# Fitting a minibinder to a DUF192 domain-containing protein

We begin with a 72-residue minibinder that lays a helix, parts of its strands and some loop residues against a largely hydrophobic surface. That surface belongs to our target, a DUF192 domain-containing protein from a Thermococci archaeon.

Here is the target: MGEMVGSSEMGQGPLNPILFSLSRNCPICEVRIASSFLEKLIGLMFKKDFKGCLLIRFNRRGRRANSVHTFFMRFPIDLFFLLDMNVVEIRRGIRPWRVVSPSEPCDSVIESRCDSLDLKVGERLAVLYP

And here is the starting binder: MIVFEKKEDGSLLIIRDEEVGLYLEISYDEDKGRFEAYIERGNEVIAFTADTREELEEKMEKAMKKLGIIPQ

This is the structural model for those sequences.
């Protein structure tokens, strides 16, 4: 396994969790996890830049009820909808000021900068905590 | 509850969650040619207008920081 993606080698602060591909047995990127309602609502709003990815867990499994918004985003993003940490639906190049409703059942979603993650439907993922 | 709607009345975004005491509404006033925004967190209220989407984004970010919704 190579060096951790998205981590600063110079930093001495707390290590962030890592998104890991079980299918490829390799780290993907540093991941931030939105847990509270406000964290999930805010997501990447107002960010001028963003590296790594954001994982948003929905309260329950569902389809249209697990919609994602891009209001106040400053860059387009890719969306990877997950069910039990398996990629079930991918939406790329979502521009700001949009709402995206998944068509597949899901319980979470990963948001990232466009073309920053090379994930495929069916890929199995995990979060590695420090 | 998040309500995302484009309506003839100009409403663009309504967010409400009574548990965290949040209410947010953004609309576009066609007659005045501007955005109008209202945000409430707990007992605090901020209302403002913006002539452009860029100004709306800037003012909303400041409002959310002042209300403690996002960090300073």
């Amino acid at each position: 396994m190579g060096e951790m993606v998205g981590s600063s080698e110079m930093g001495q602060g707390p290590l962030n969790p890592i998104l890991f591909s079980l299918s490829r047995n390799c780290p993907i990127c540093e991941v931030r996890i939105a847990s509270s309602f406000l964290e999930k609502l805010i997501g990447l709003m107002f960010k001028k830049d963003f590296k790594g990815c954001l994982l948003i867990r929905f309260n329950r499994r569902g389809r249209r009820a697990n919609s994602v918004h891009t209001f106040f985003m400053r860059f387009p993003i890719d969306l990877f909808f997950l069910l039990d940490m398996n990629v079930v639906e991918i939406r790329r190049g979502i521009r700001p000021w949009r709402v995206v409703s998944p068509s597949e059942p899901c319980d979470s979603v990963i948001e990232s900068r466009c073309d920053s993650l090379d994930l495929k439907v069916g890929e199995r993922l995990a979060v590695l905590y420090p | 509850m998040i309500v995302f709607e484009k309506k003839e009345d100009g409403s663009l975004l309504i967010i409400r969650d009574e548990e965290v005491g949040l209410y947010l509404e953004i609309s576009y006033d066609e007659d005045k040619g501007r955005f109008e925004a209202y945000i409430e967190r707990g007992n605090e209220v901020i209302a403002f207008t913006a002539d452009t989407r860029e100004e709306l984004e800037e003012k909303m970010e400041k409002a959310m920081k002042k209300l403690g919704i996002i960090p300073q």

The binder's helix, from Arg53 to Met64, runs across target Trp97, Phe72, Phe46 and Met45, and its Glu61 forms a salt bridge with target Arg74. The binder's first strand meets target Phe37, Leu41 and Phe71, while its tail rests on target Ile42 and Phe46.

Every structure and binding effect we discuss is computed, and none is measured. Each variant makes mutations in the running best binder, which for now is this starting design.

## 1. Phe4 to Trp, Arg53 to Lys, Met60 to Ile and Ile70 to Ala

Binder Phe4 lies against target His69, Phe71 and Val99, and Arg53 against target Trp97. Met60 touches target Phe46 and Phe72, and Ile70 touches target Ile42 and Phe46. With all four mutated, the prediction is a regression from the running best.

The variant cannot be placed reliably on the target, so we have no new contacts to read. Alanine may give up hydrophobic surface and tryptophan may crowd its site, but we cannot separate the effects.

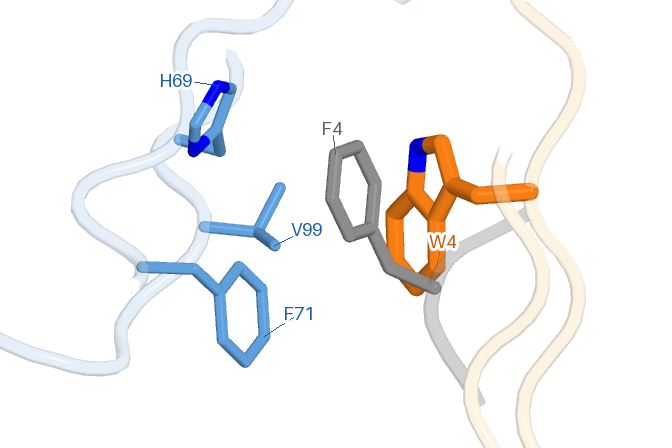
Phe4 to Trp, overlaid on the earlier pose by target His69, Phe71 and Val99, with the old side chain gray, the new one orange and target residues blue. Each close-up shows one of several predicted models, with close polar atoms joined by dashes; the text goes by what most predictions agree on, which may be fewer bonds.

## 2. Glu61 to Asn and Ile69 to Val

Binder Glu61 rests on target Phe46 while pairing with target Arg74, and Ile69 touches target Ile42. The two mutations give a worse predicted binder.

No dependable pose emerges. Asparagine is shorter and uncharged, so losing the salt bridge is a plausible cause, though the smaller valine could contribute.

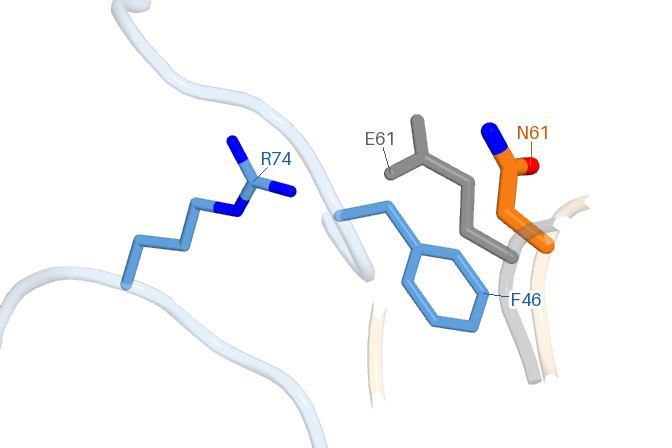
Glu61 to Asn beside target Phe46 and Arg74.

## 3. Asp17 to Ser

Asp17, on the binder's first strand, lies against target Phe37. Carrying serine there, the design is expected to bind more weakly than the running best.

Its placement is uncertain. Perhaps serine is too small to offer that ring much contact.

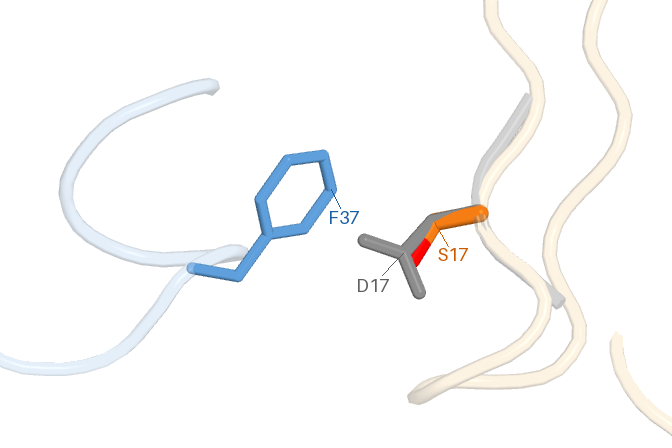
Asp17 to Ser, overlaid on the earlier pose next to target Phe37.

## 4. Met60 to Leu

Met60 reaches from the binder's helix to target Phe46 and Phe72. With leucine in its place, predicted binding falls back from the running best.

The model settles on no clear arrangement. Both side chains are hydrophobic, so shape is the likely issue: flexible, unbranched methionine may fit these rings better than a branched residue. That would also fit the isoleucine in the first variant.

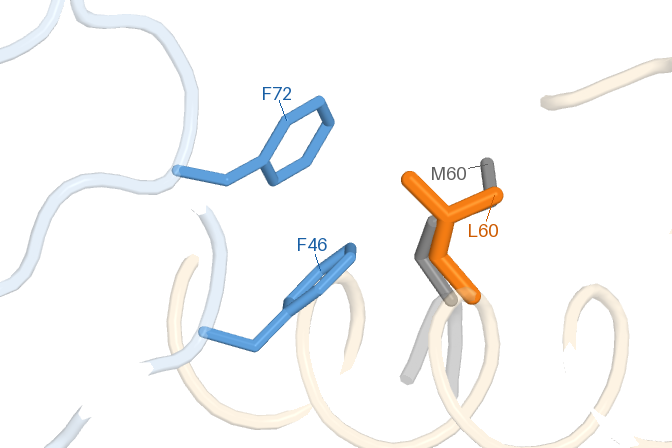
Met60 to Leu with target Phe46 and Phe72.

## 5. Arg53 to Gln

Earlier in the same helix, binder Arg53 lies against target Trp97. Changing it to glutamine brings essentially no change in predicted binding.

Gln53 only grazes the tryptophan, while binder Ile2 picks up target His69. The shifts may offset each other, or arginine's contact may matter little. We keep the starting design.

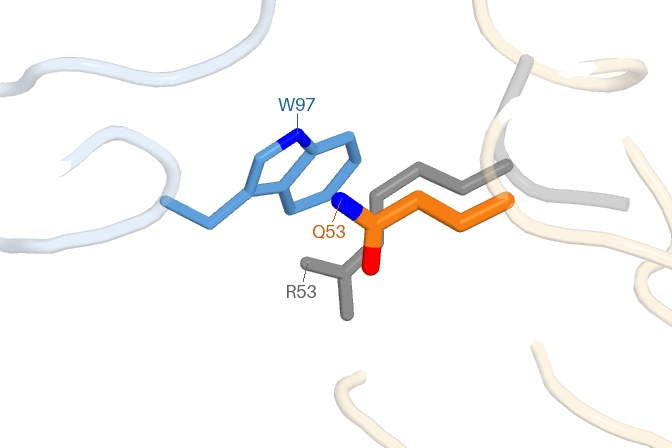
Arg53 to Gln beside target Trp97.

## 6. Glu57 to Thr

One helical turn along, binder Glu57 touches target Phe72 and hydrogen-bonds to target Trp97. Carrying threonine, the design is predicted to bind far more strongly, and it becomes the running best.

Thr57 gives up the hydrogen bond and contacts both target Phe46 and Phe72. Why might that help? Burying a carboxylate among aromatic rings means stripping away its water, which is costly. A compact, neutral side chain with a methyl group probably suits this patch better.

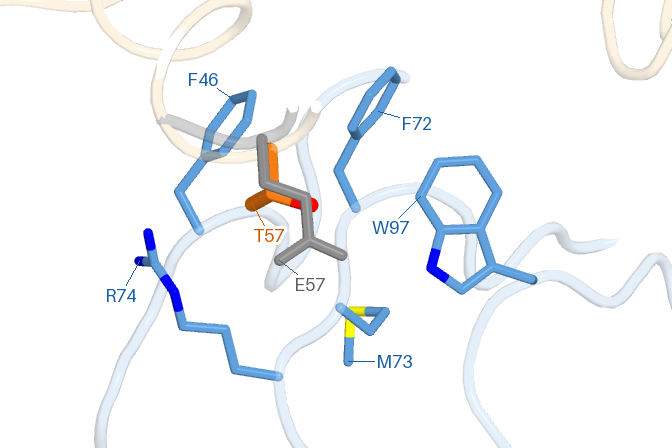
Glu57 to Thr among target Phe46, Phe72, Met73, Arg74 and Trp97.

## 7. Glu5 to Leu and Asp17 to Asn

Binder Glu5 sits in a loop with no lasting target contact, and Asp17 meets target Phe37. Together the mutations are a predicted improvement on the running best, and we carry both forward.

Leu5 also stays off the target, and Asn17 keeps the same partner, so the contacts do not explain the gain. A neutral amide may sit more comfortably by the ring, but either mutation could be responsible.

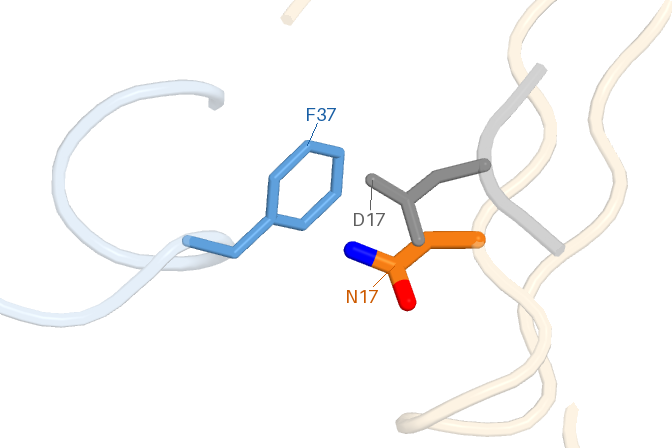
Asp17 to Asn next to target Phe37.

## 8. Asn17 to Pro and Glu61 to Val

Binder Asn17 touches target Phe37, while Glu61 engages target Phe46 and Arg74. This pair of mutations makes a far worse binder in the prediction.

We get no trustworthy pose, and both changes are suspect. Proline removes a backbone hydrogen-bond donor from a strand, and valine cannot form the salt bridge and is poorly suited to a helix.

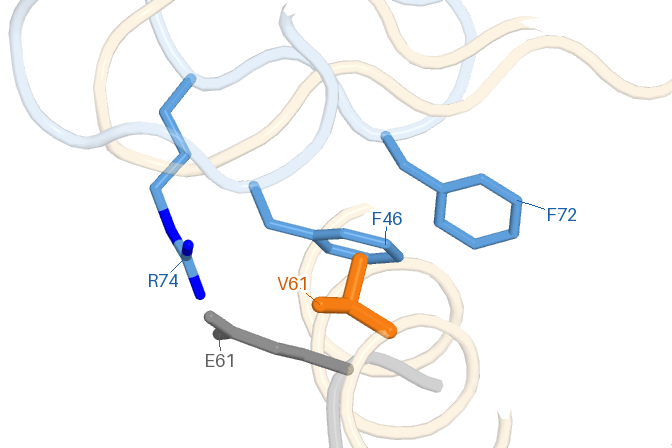
Glu61 to Val, overlaid on the earlier pose with target Phe46, Phe72 and Arg74.

## 9. Arg53 to Gln

In the current running best, binder Arg53 still rests on target Trp97. With glutamine there, the design is expected to bind much as before.

This time Gln53 keeps the contact, which suggests that either side chain can serve. The running best retains arginine.

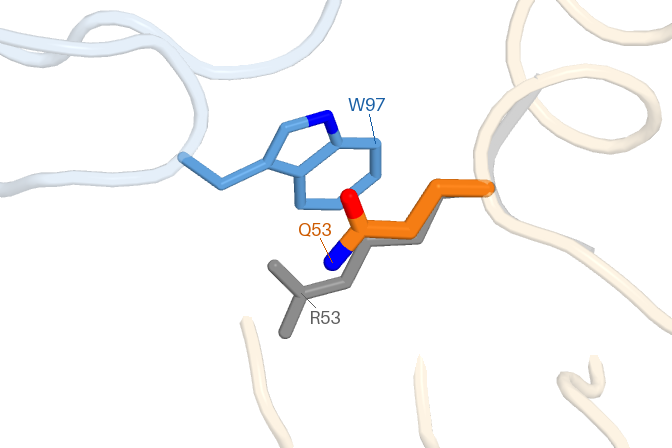
Arg53 to Gln with target Trp97.

## 10. Ile2 to Tyr and Lys62 to Glu

In the running best, neither Ile2, in a loop, nor Lys62, in the helix, holds on to the target. Mutating both leaves predicted binding about level.

Tyr2 reaches target Leu41, and Glu62 finds no steady partner. An added contact, then, need not bring a gain, and neither mutation is kept.

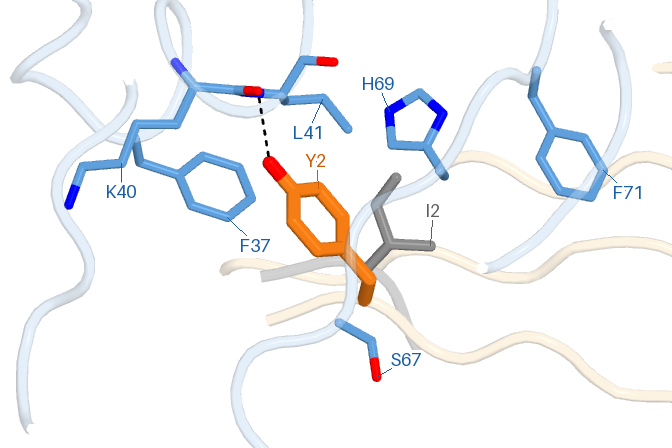
Ile2 to Tyr near target Phe37, Lys40, Leu41, Ser67, His69 and Phe71.

## 11. Ile26 to His and Glu58 to His

Ile26, on the binder's second strand, sits against target Phe72, while helical Glu58 just brushes target Arg74. Two histidines give a far worse predicted binder.

The binding arrangement becomes uncertain. A polar ring at position 26 may disrupt hydrophobic packing, although losing a negative charge near the target's arginine could also count.

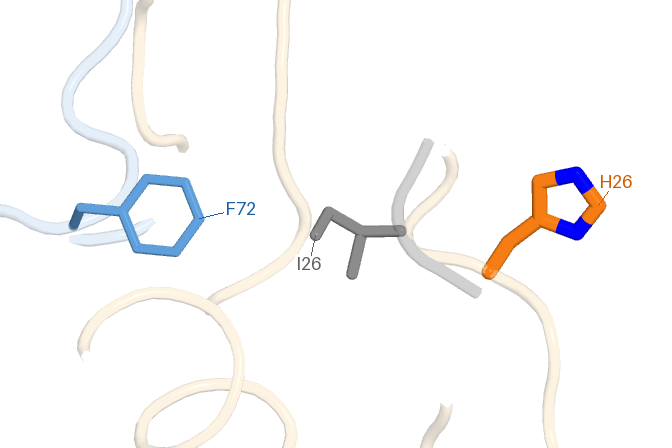
Ile26 to His, overlaid on the earlier pose beside target Phe72.

## 12. Asn17 to Asp and Thr57 to Asp

Binder Asn17 meets target Phe37, and Thr57 meets target Phe46 and Phe72. Carrying aspartate at both positions, the design is predicted to bind far more weakly than the running best.

Asp17 holds its contact, but Asp57 keeps only target Phe72. Both acids tried at position 57 thus miss target Phe46, supporting the idea that this spot prefers a neutral residue. The restored charge at position 17 may share the blame.

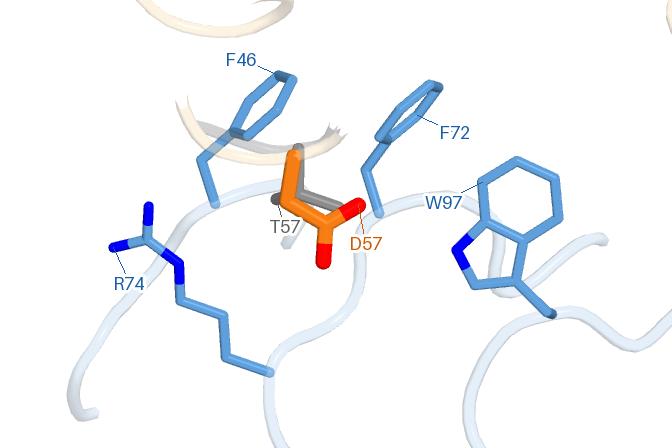
Thr57 to Asp among target Phe46, Phe72, Arg74 and Trp97.

## 13. Phe4 to Val, Lys7 to Asp, Asn17 to Asp and Arg53 to Gln

Binder Phe4, Asn17 and Arg53 touch target Phe71, Phe37 and Trp97, respectively, and the binder's loop residue Lys7 has no regular partner. The computed result is a step down from the running best.

Val4 loses its contact, and Asp7 gains none. Asp17 stays on target Phe37, and Gln53 both touches and hydrogen-bonds to target Trp97. The lost aromatic contact and the acid at position 17 are plausible costs, but neither is isolated.

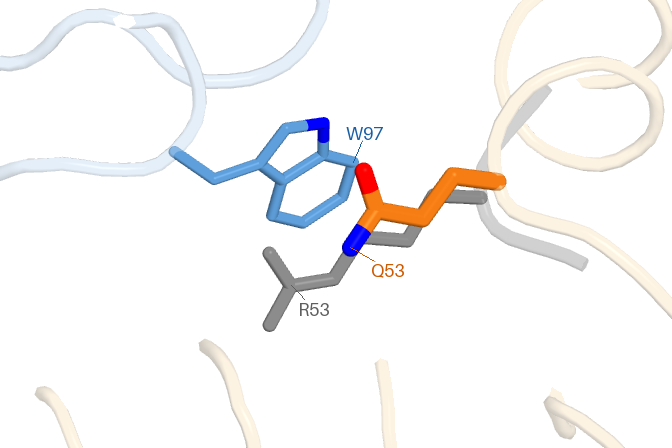
Arg53 to Gln alongside target Trp97.

## 14. Ile15 to Val and Leu56 to Met

On the binder's first strand, Ile15 touches target Leu41, and in its helix, Leu56 touches target Phe72 and Trp97. These mutations yield a better predicted binder, our new running best.

Val15 meets both target Phe37 and Leu41, while Met56 keeps leucine's partners. Notice that binder Ile26 and Phe35 now reach target Trp97 too. A smaller strand residue and a more flexible helix residue may let the surfaces settle together, though we cannot divide the credit.

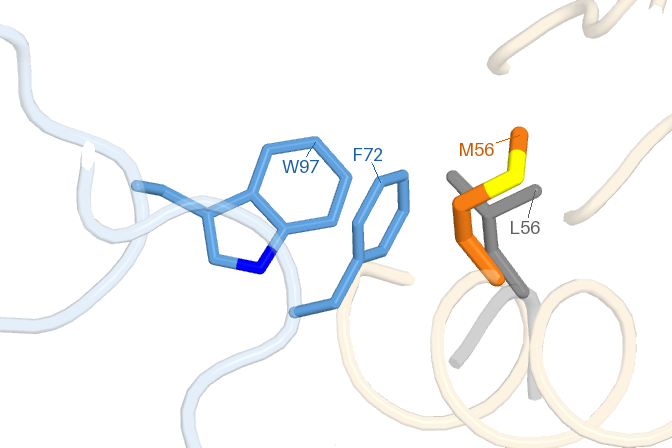
Leu56 to Met with target Phe72 and Trp97.

## 15. Lys6 to Pro and Arg53 to Gln

Binder Lys6 is in a loop without steady target contact. Arg53 rests on target Trp97 and now lies near another positive charge, target Arg98. With both mutations, the design is expected to bind about as well as the running best.

Pro6 makes no lasting contact, and Gln53 stays on the tryptophan without the charge repulsion. Any relief may be small, or offset by the proline. We leave the running best as it is.

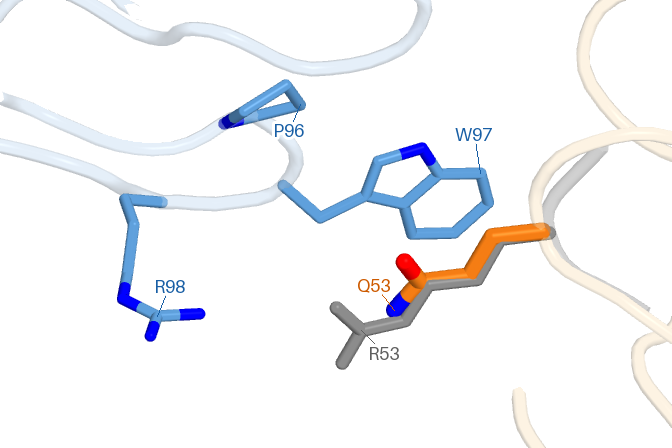
Arg53 to Gln near target Pro96, Trp97 and Arg98.

## 16. Met1 to Asn, Asp9 to Pro, Ile26 to Val and Arg53 to Gln

Binder Met1 touches target Phe37, and Asp9, in a loop, has no stable partner. Ile26 meets target Phe72 and Trp97, and Arg53 sits on target Trp97 near target Arg98. The prediction is an improvement on the running best, and all four mutations are kept.

Asn1 hydrogen-bonds to target Asn59, Pro9 stays off the target, and Val26 and Gln53 retain their aromatic partners. The new bond, a stiffer loop or a snugger strand could each help. Glutamine alone made little difference earlier, so it is unlikely to be the whole explanation.

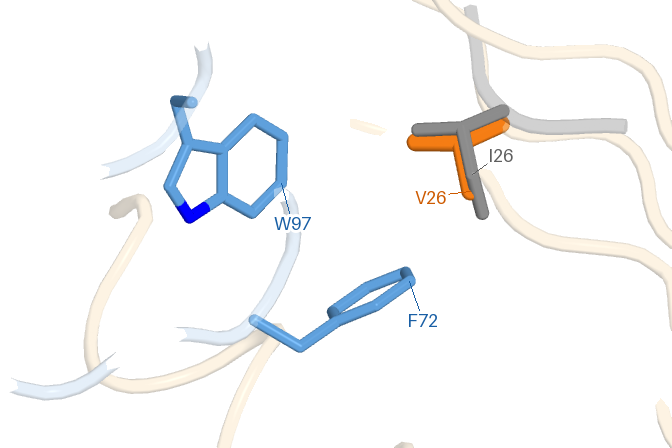
Ile26 to Val beside target Phe72 and Trp97.

## What this target wants from a binder

That last variant is our overall best, with a confidently modelled interface and far better predicted binding than the start. It carries Asn1, Leu5, Pro9, Val15, Asn17, Val26, Gln53, Met56 and Thr57.

Here is its sequence: NIVFLKKEPGSLLIVRNEEVGLYLEVSYDEDKGRFEAYIERGNEVIAFTADTQEEMTEKMEKAMKKLGIIPQ

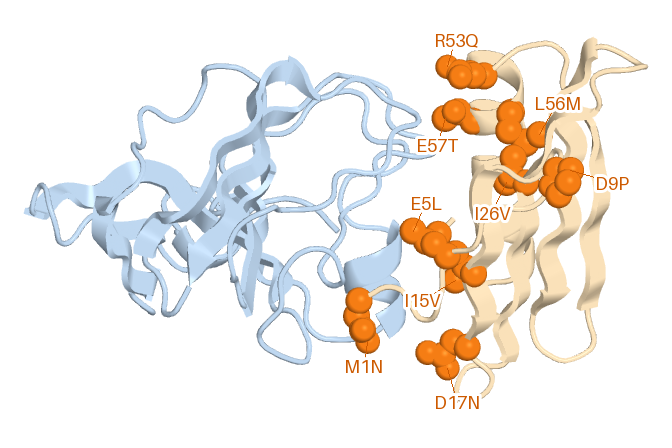
The whole final complex, with the target pale blue, the binder pale orange and side chains that differ from the start as orange spheres.

The predictions favor a binder that covers the target's Phe46, Phe72 and Trp97 with well-fitting, uncharged side chains. The clearest evidence comes from single mutations in the binder's helix: threonine over glutamate at 57, and methionine over leucine at 60. Binder Met56 and a small aliphatic residue at 26 complete that patch, though their support comes from combined mutations.

Around this core, the favored designs keep binder Glu61 paired with target Arg74, and hydrophobic Met64 and Ile70 against target Phe46. They cover target Phe37 with binder Val15 and Asn17. Binder position 53 is more forgiving, taking arginine or glutamine.

What should we avoid in the binder? The predictions argue against an acid at 57, leucine at 60 and serine at 17. More tentatively, they disfavor proline at 17, histidine at 26, shrinking Phe4 and giving up the salt bridge at 61. On this aromatic surface, they favor close, neutral packing, even at the price of a hydrogen bond.